Mutations in a minibinder against riboflavin-specific deaminase

The target is riboflavin-specific deaminase from Nostocales.

Target sequence: MHDEGFMLAALRQSRKALPECLPNPPVGCVIVDADTEEIVAEGYTRAPGKHHAEADALYQIQGKAFNFLKMYVTLEPCSFHGRTPACALAIAQDSRIHEIYVSVVDPDPRNNGQGLNILKKSGKTVYVGLCAHEVNLFINQYLLT

Starting binder sequence: NEAPNRQIALDILIYLFKKNGGKFLSDESIYKKAEKMVKRLKHKKKILKIFMKEYRKLKRKLQ

Modelled complex:
């Protein structure tokens, strides 16, 4: 499955977040083992106060060993600490994750590229814009601008 | 886009109705629950208007 197919799988996960995730935006995340090209975790935004999509996916592989993980997330991981720890920091600290594909940059003034900066500064390879048109058609109405 | 607003309102209605065990709450109580869910959405006022219209319609159907 190509990178585009993995991002579309993350988009499918994000649809499961509705309406429970509200008022938080519906986000989807998949984690892929680059050695096997298989999805090893799939997450989506849970109820307020519960896991974000990234944390939901990371929890599923807690304690498992991998050489090279690729993460696909429909919205820029959060850089700010609110009710839950910042997802960008959790990803940055996970040595198993080497590449991160982000579809849409979060226009929320509290994030607005800061999540991407955290990931880049941690030495991760970050790709932005994969499937952005398709993801925006779904998520744009839920984003804070 | 009226269609996306209606779909959001109906999704919330079904979710809250199921969460309450298929029981109707007072209009004030259900409004507060829906308002909390839509508070950050671009079209929250339109969505809440549609939500309450459909909620009252559902009550009339099931009486």
């Amino acid at each position: 499955m190509h990178d585009e197919g993995f991002m579309l799988a993350a988009l499918r996960q994000s649809r499961k977040a509705l309406p429970e995730c509200l008022p938080n935006p519906p986000v989807g995340c998949v984690i892929v083992d680059a050695d096997t090209e298989e999805i090893v975790a799939e997450g989506y935004t849970r109820a307020p106060g519960k896991h974000h999509a990234e944390a939901d996916a990371l929890y599923q592989i807690q304690g498992k060993a991998f050489n090279f993980l690729k993460m696909y997330v429909t919205l820029e991981p959060c850089s700010f600490h609110g009710r839950t720890p910042a997802c960008a920091l959790a990803i940055a600290q996970d040595s198993r994750i080497h590449e991160i594909y982000v579809s849409v940059v979060d226009p929320d003034p509290r994030n607005n590229g800061q999540g991407l900066n955290i990931l880049k500064k941690s030495g991760k390879t970050v790709y932005v814009g994969l499937c952005a048109h398709e993801v925006n058609l779904f998520i744009n109405q839920y984003l804070l601008t | 886009n009226e269609a996306p607003n209606r779909q959001i309102a109906l999704d919330i209605l079904i979710y809250l109705f199921k969460k309450n065990g298929g029981k109707f709450l007072s209009d004030e109580s259900i409004y507060k629950k829906a308002e909390k869910m839509v508070k950050r959405l671009k079209h929250k006022k339109k969505i809440l208007k549609i939500f309450m219209k459909e909620y009252r319609k559902l009550k009339r159907k099931l009486q």

Nothing here is measured; all structures and outcomes are computed predictions.

1. The first mutant carries Met37→Arg. In the starting binder, which is the initial baseline, Met37 of helix 2 rests against target Pro19 and Leu22. The mutation is a predicted loss for binding. The mutant cannot be placed reliably on the target, so its contacts are unknown, but a charged group probably suits these nonpolar neighbors poorly.

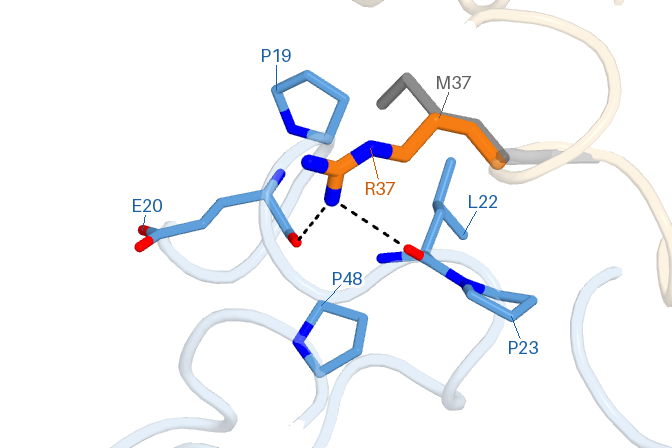
Met37→Arg, with the old side chain gray, the new one orange, and target residues including Pro19 and Leu22 blue. The close-ups each come from a single predicted structure, whose polar contacts are dashed; some don't hold up in repeat predictions, and the text doesn't count them.

2. Ile12→Leu/Met37→Tyr changes binder residues on helices 1 and 2 that both contact target Leu22. Against the baseline, predicted binding is far worse. No dependable model of the complex results. Altered branching and a bulky ring may spoil the fit around that leucine, though their effects cannot be separated here.

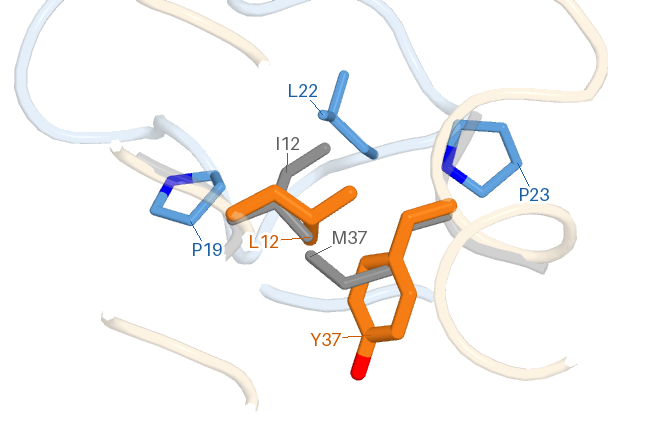
Ile12→Leu/Met37→Tyr beside target Pro19, Leu22 and Pro23.

3. Pro4→Ile/Lys36→Glu replaces a helix 1 proline that grazes target Gln141 and a helix 2 lysine that grazes target Pro23. With these mutations, the binder is predicted to grip the target better, and the mutant becomes the baseline. Ile4 now sits against target Gln141, while Glu36 remains peripheral. Fuller packing or a more regular helix may help, but the charge reversal could also contribute.

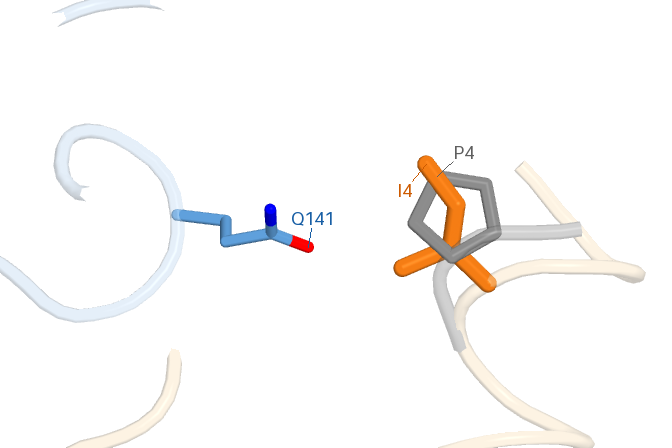
Pro4→Ile beside target Gln141.

4. Met37→Arg is applied to the new baseline, where the methionine still contacts target Pro19 and Leu22. The computed binding call is a large loss. Arg37 touches target Leu22 and hydrogen-bonds to the target backbone at Glu20 and Leu22, but leaves Pro19. Binder Arg40 and Lys42 gain contacts with target Leu144 and Gln141, respectively. These additions apparently cannot replace the nonpolar fit of methionine.

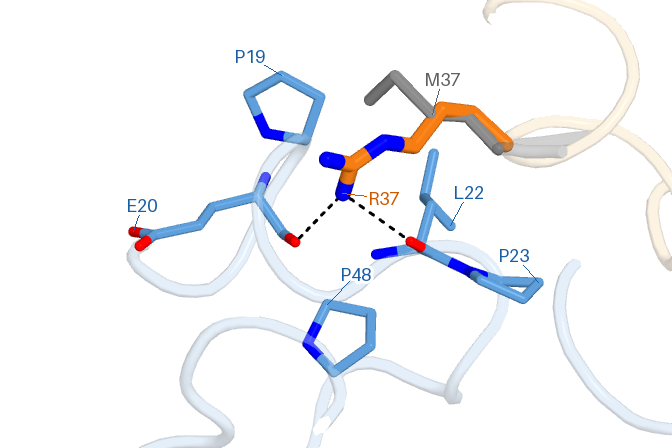
Met37→Arg among target Pro19, Glu20, Leu22 and Pro23.

5. Tyr15→Arg/Arg40→Val alters helix 1 and a binder loop. Tyr15 lies against target Pro19 and Glu20. In this baseline, Arg40 contacts target Pro23 and forms a salt bridge with target Asp108, close to the like charge of target Arg110. The pair is a large predicted loss for binding. The binder's placement becomes uncertain; removing an aromatic ring from a proline surface is one possible cause.

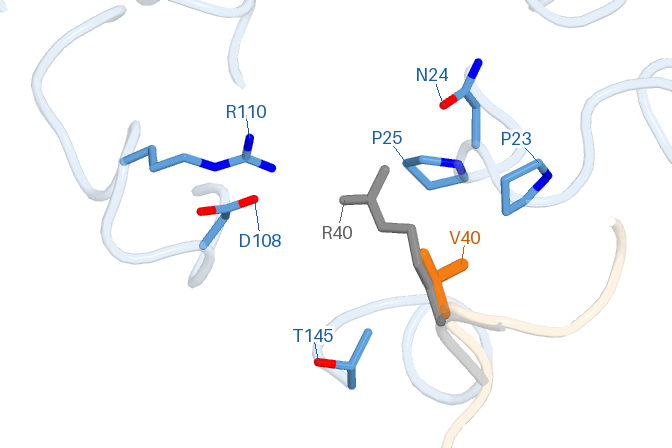
Arg40→Val, overlaid on the baseline pose, near target Pro23, Asp108 and Arg110.

6. Met37→Tyr alone replaces the side chain spanning target Pro19 and Leu22. Relative to the baseline, modelled binding is worse. Tyr37 keeps only the Leu22 contact, while binder Arg40 reaches target Leu144. A rigid ring probably follows this surface less well than a flexible methionine.

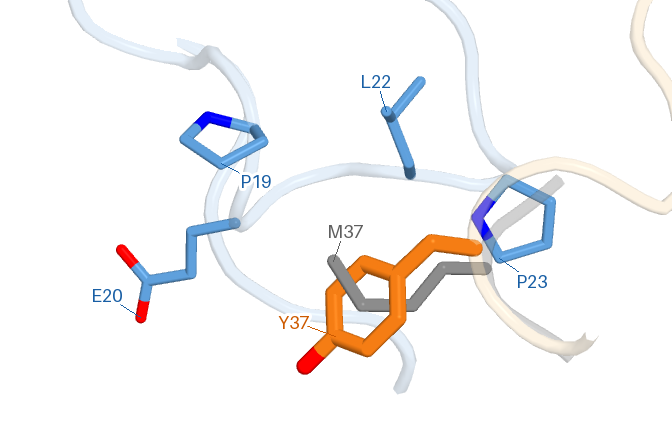
Met37→Tyr with target Pro19, Glu20, Leu22 and Pro23.

7. Met37→Phe/Arg40→Lys keeps a nonpolar residue by target Pro19 and Leu22, and a positive one by target Pro23, Asp108 and Arg110. This binder is expected to grip the target less well. Phe37 retains both of methionine's partners. Lys40 stays against target Pro23 and near Arg110, but lacks the salt bridge. Uncompensated repulsion or the ring's shape could be responsible.

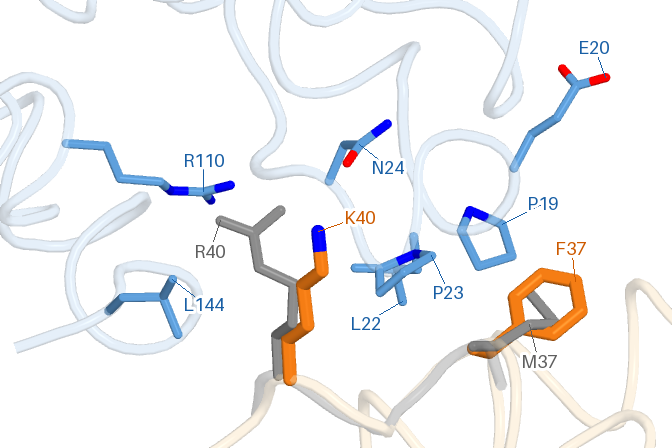
Met37→Phe/Arg40→Lys with target Pro19, Leu22, Pro23 and Arg110.

8. Ile12→Met changes the helix 1 residue that meets target Leu22. The predicted binding call is a loss. Met12 leaves that leucine and only brushes target Pro19, although binder Arg40 gains contact with target Leu144. The compact, branched shape of isoleucine seems to matter beyond its hydrophobicity.

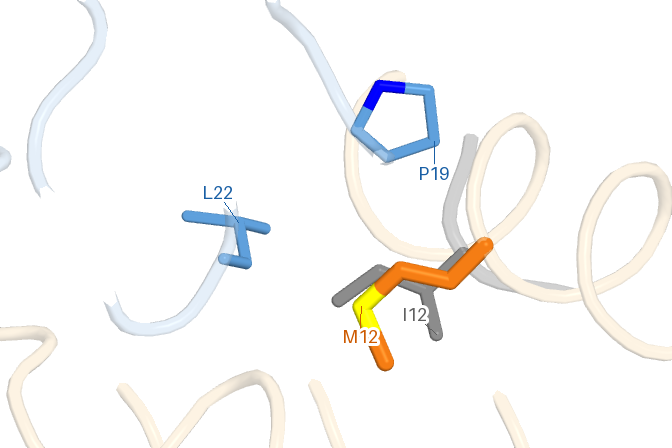
Ile12→Met beside target Pro19 and Leu22.

9. Met37→Gln/Arg40→His replaces the methionine on target Pro19 and Leu22 and the arginine on target Pro23 and Asp108. The combination is a large computed loss for binding. No trustworthy arrangement emerges. Glutamine is about as long as methionine, but its amide may be too polar for this patch; the histidine's share is unknown.

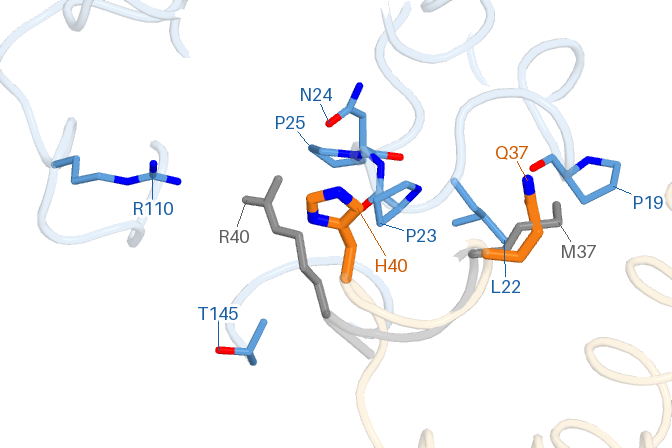
Met37→Gln/Arg40→His, overlaid on the baseline pose, with target Pro19, Leu22, Pro23 and Arg110.

10. Ile4→Arg/Met37→Tyr alters the binder's contact with target Gln141 and its contacts with target Pro19 and Leu22. Compared with the baseline, predicted binding is far worse. The complex cannot be modelled with confidence. Because Tyr37 alone costs less, Arg4 probably adds to the damage.

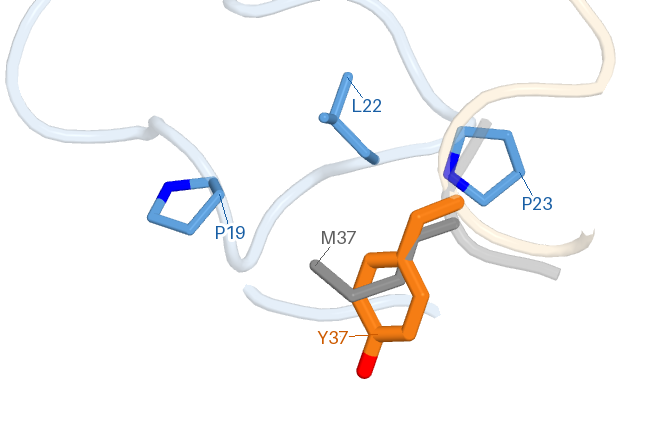
Met37→Tyr near target Pro19, Leu22 and Pro23.

11. Met37→Phe/Arg40→Asn puts a ring at the position facing target Pro19 and Leu22, and shortens the residue that reaches target Pro23 and Asp108. With both, the binder is predicted to hold the target far less well. Phe37 contacts only target Leu22. Asn40 hydrogen-bonds to the backbone of target Pro23 and lies against that residue and target Leu144. The lost Pro19 contact may matter, but this comparison isolates neither mutation.

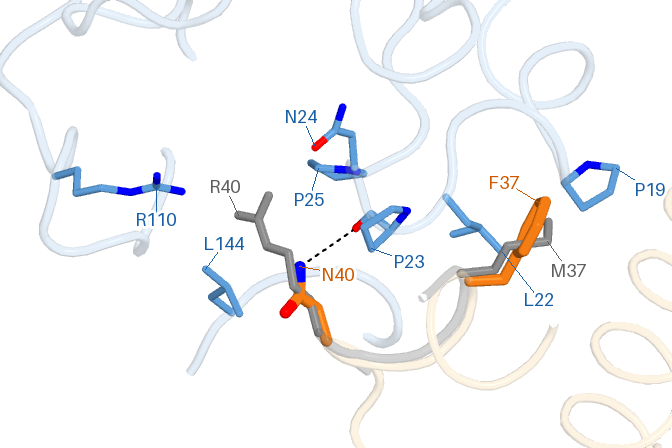
Met37→Phe/Arg40→Asn with target Pro19, Leu22, Pro23 and Leu144.

12. Met37→Tyr/Arg40→Asn again replaces the binder's partners for target Pro19, Leu22, Pro23 and Asp108. The modelled binding call is a large loss. Tyr37 meets only target Leu22, and Asn40 touches target Pro23 and Leu144 without the backbone hydrogen bond. The ring may fit poorly and shift the neighboring loop.

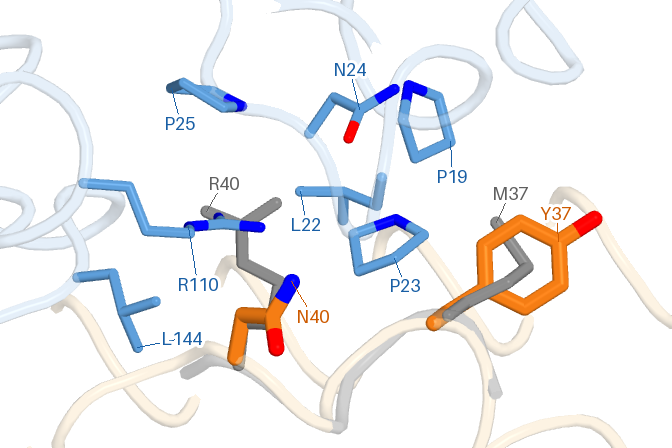
Met37→Tyr/Arg40→Asn with target Pro19, Leu22, Pro23 and Leu144.

13. Asp11→Ile/Met37→Gln changes a helix 1 aspartate that contacts target Pro19, along with the methionine on target Pro19 and Leu22. The pair is a large predicted loss for binding. The binding geometry is unresolved. A polar residue at binder position 37 is again a plausible cause, though the isoleucine may also be unfavorable.

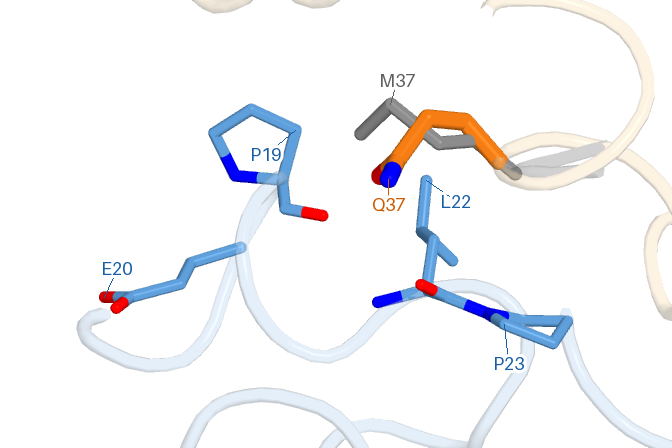
Met37→Gln, overlaid on the baseline pose, near target Pro19 and Leu22.

14. Arg40→Gly removes the loop side chain that contacts target Pro23 and pairs with target Asp108. Against the baseline, computed binding is worse. Gly40 makes only glancing contact with target Pro23, Tyr142 and Leu144. Glycine probably offers too little surface and may loosen the loop.

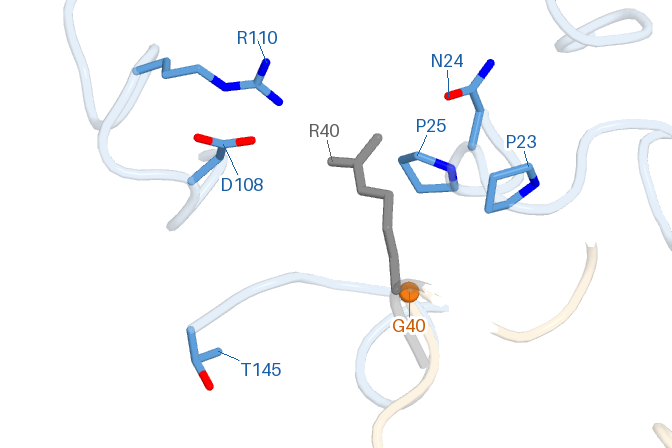
Arg40→Gly near target Pro23, Asp108 and Arg110.

15. Leu41→Phe enlarges the binder loop residue that leans on target Tyr142. With this mutation, the expected grip on the target is far weaker. No reliable placement is found, so contacts cannot explain the result, but there may be too little room for a ring.

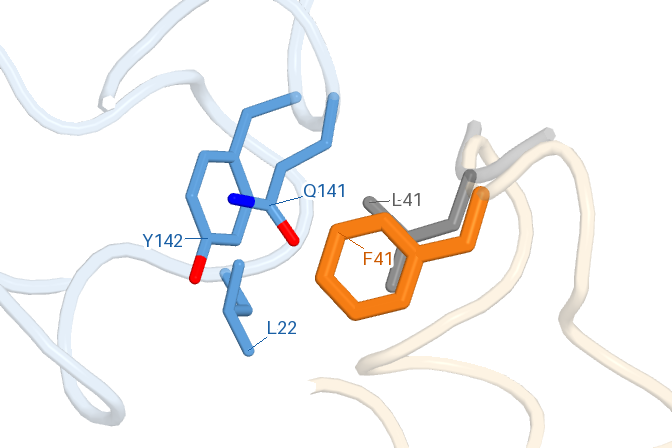
Leu41→Phe beside target Leu22, Gln141 and Tyr142.

16. Asp11→Ser/Arg40→Gln neutralizes the aspartate on target Pro19 and the arginine on target Pro23 and Asp108. The predicted binding call is a loss. Ser11 only skims target Pro19, and Gln40 is in marginal contact with target Pro23, Leu143 and Leu144. Looser packing at either site could account for this.

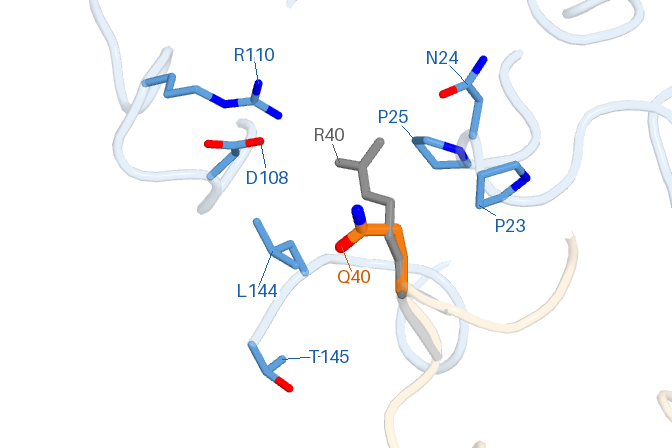
Arg40→Gln near target Pro23, Asp108, Arg110 and Leu144.

17. Arg40→Asn alone replaces the arginine that touches target Pro23, pairs with target Asp108 and lies near target Arg110. The mutation is a predicted gain for binding and enters the baseline. Asn40 hydrogen-bonds to the backbone of target Pro23 and rests on target Leu144. These contacts, with relief of charge repulsion, apparently outweigh the lost salt bridge. Mutants 11 and 12 differ from this one only at position 37, which ties their losses to the aromatic replacements.

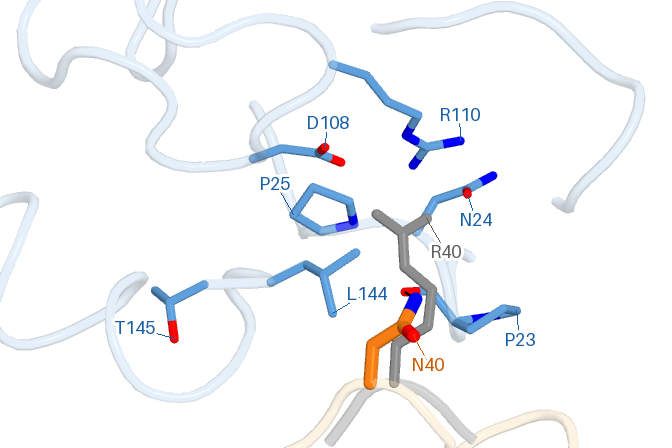
Arg40→Asn near target Pro23, Asp108, Arg110 and Leu144.

18. Lys39→Arg/Leu41→Val changes binder loop residues that contact target Pro23 and Tyr142, respectively. Relative to the baseline, predicted binding is better, and both mutations are kept. Each new residue retains its predecessor's partner, and binder Lys42 gains a backbone-to-backbone hydrogen bond with target Gln141. The smaller valine may let the loop settle closer, but neither mutation is tested alone.

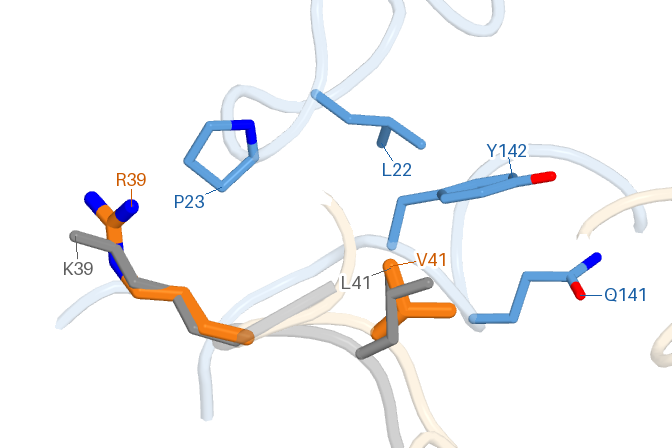
Lys39→Arg/Leu41→Val with target Leu22, Pro23, Gln141 and Tyr142.

Mutant 18 is the best design overall. It carries Pro4→Ile/Lys36→Glu/Lys39→Arg/Arg40→Asn/Leu41→Val, has a confidently modelled interface, and is predicted to bind far better than the starting design.

Final binder sequence: NEAINRQIALDILIYLFKKNGGKFLSDESIYKKAEEMVRNVKHKKKILKIFMKEYRKLKRKLQ

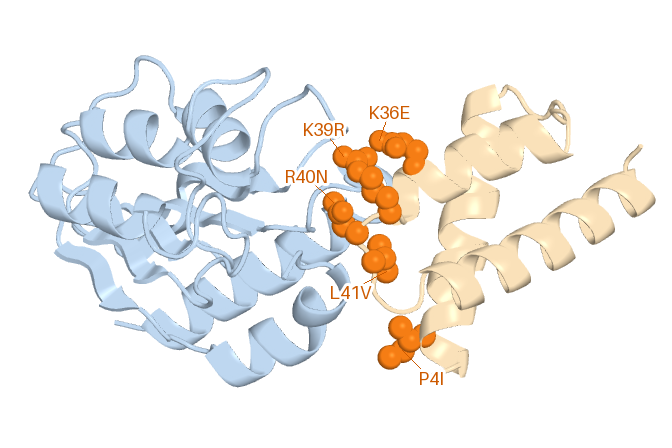
The final complex, with the target pale blue, the binder pale orange, and side chains that differ from the start as orange spheres.

The predictions favor a binder that closely covers target Pro19 and Leu22. This calls for flexible, nonpolar methionine at binder position 37 and branched isoleucine at 12. Binder Asp11 and Tyr15 also meet target Pro19, with Tyr15 extending to target Glu20. Both are reasonable to keep, although they are replaced only in double mutants.

In the binder loop, the predictions favor short, neutral asparagine at 40, which reaches the target's Pro23 backbone and Leu144. They also favor Arg39 on target Pro23 together with a small aliphatic Val41 on target Tyr142, an arrangement in which the Lys42 backbone bonds to target Gln141. Binder Ile8, never varied, also covers target Tyr142. Ile4 and Glu36 are favored as a pair, though neither is among the binder's main final contacts.

The changes predicted to be unfavorable are arginine or aromatic rings at 37 (and probably glutamine), methionine at 12, glycine at 40 and phenylalanine at 41. Overall, the modelled site appears to reward close nonpolar fit and backbone hydrogen bonds from the loop more than added bulk or a salt bridge to target Asp108.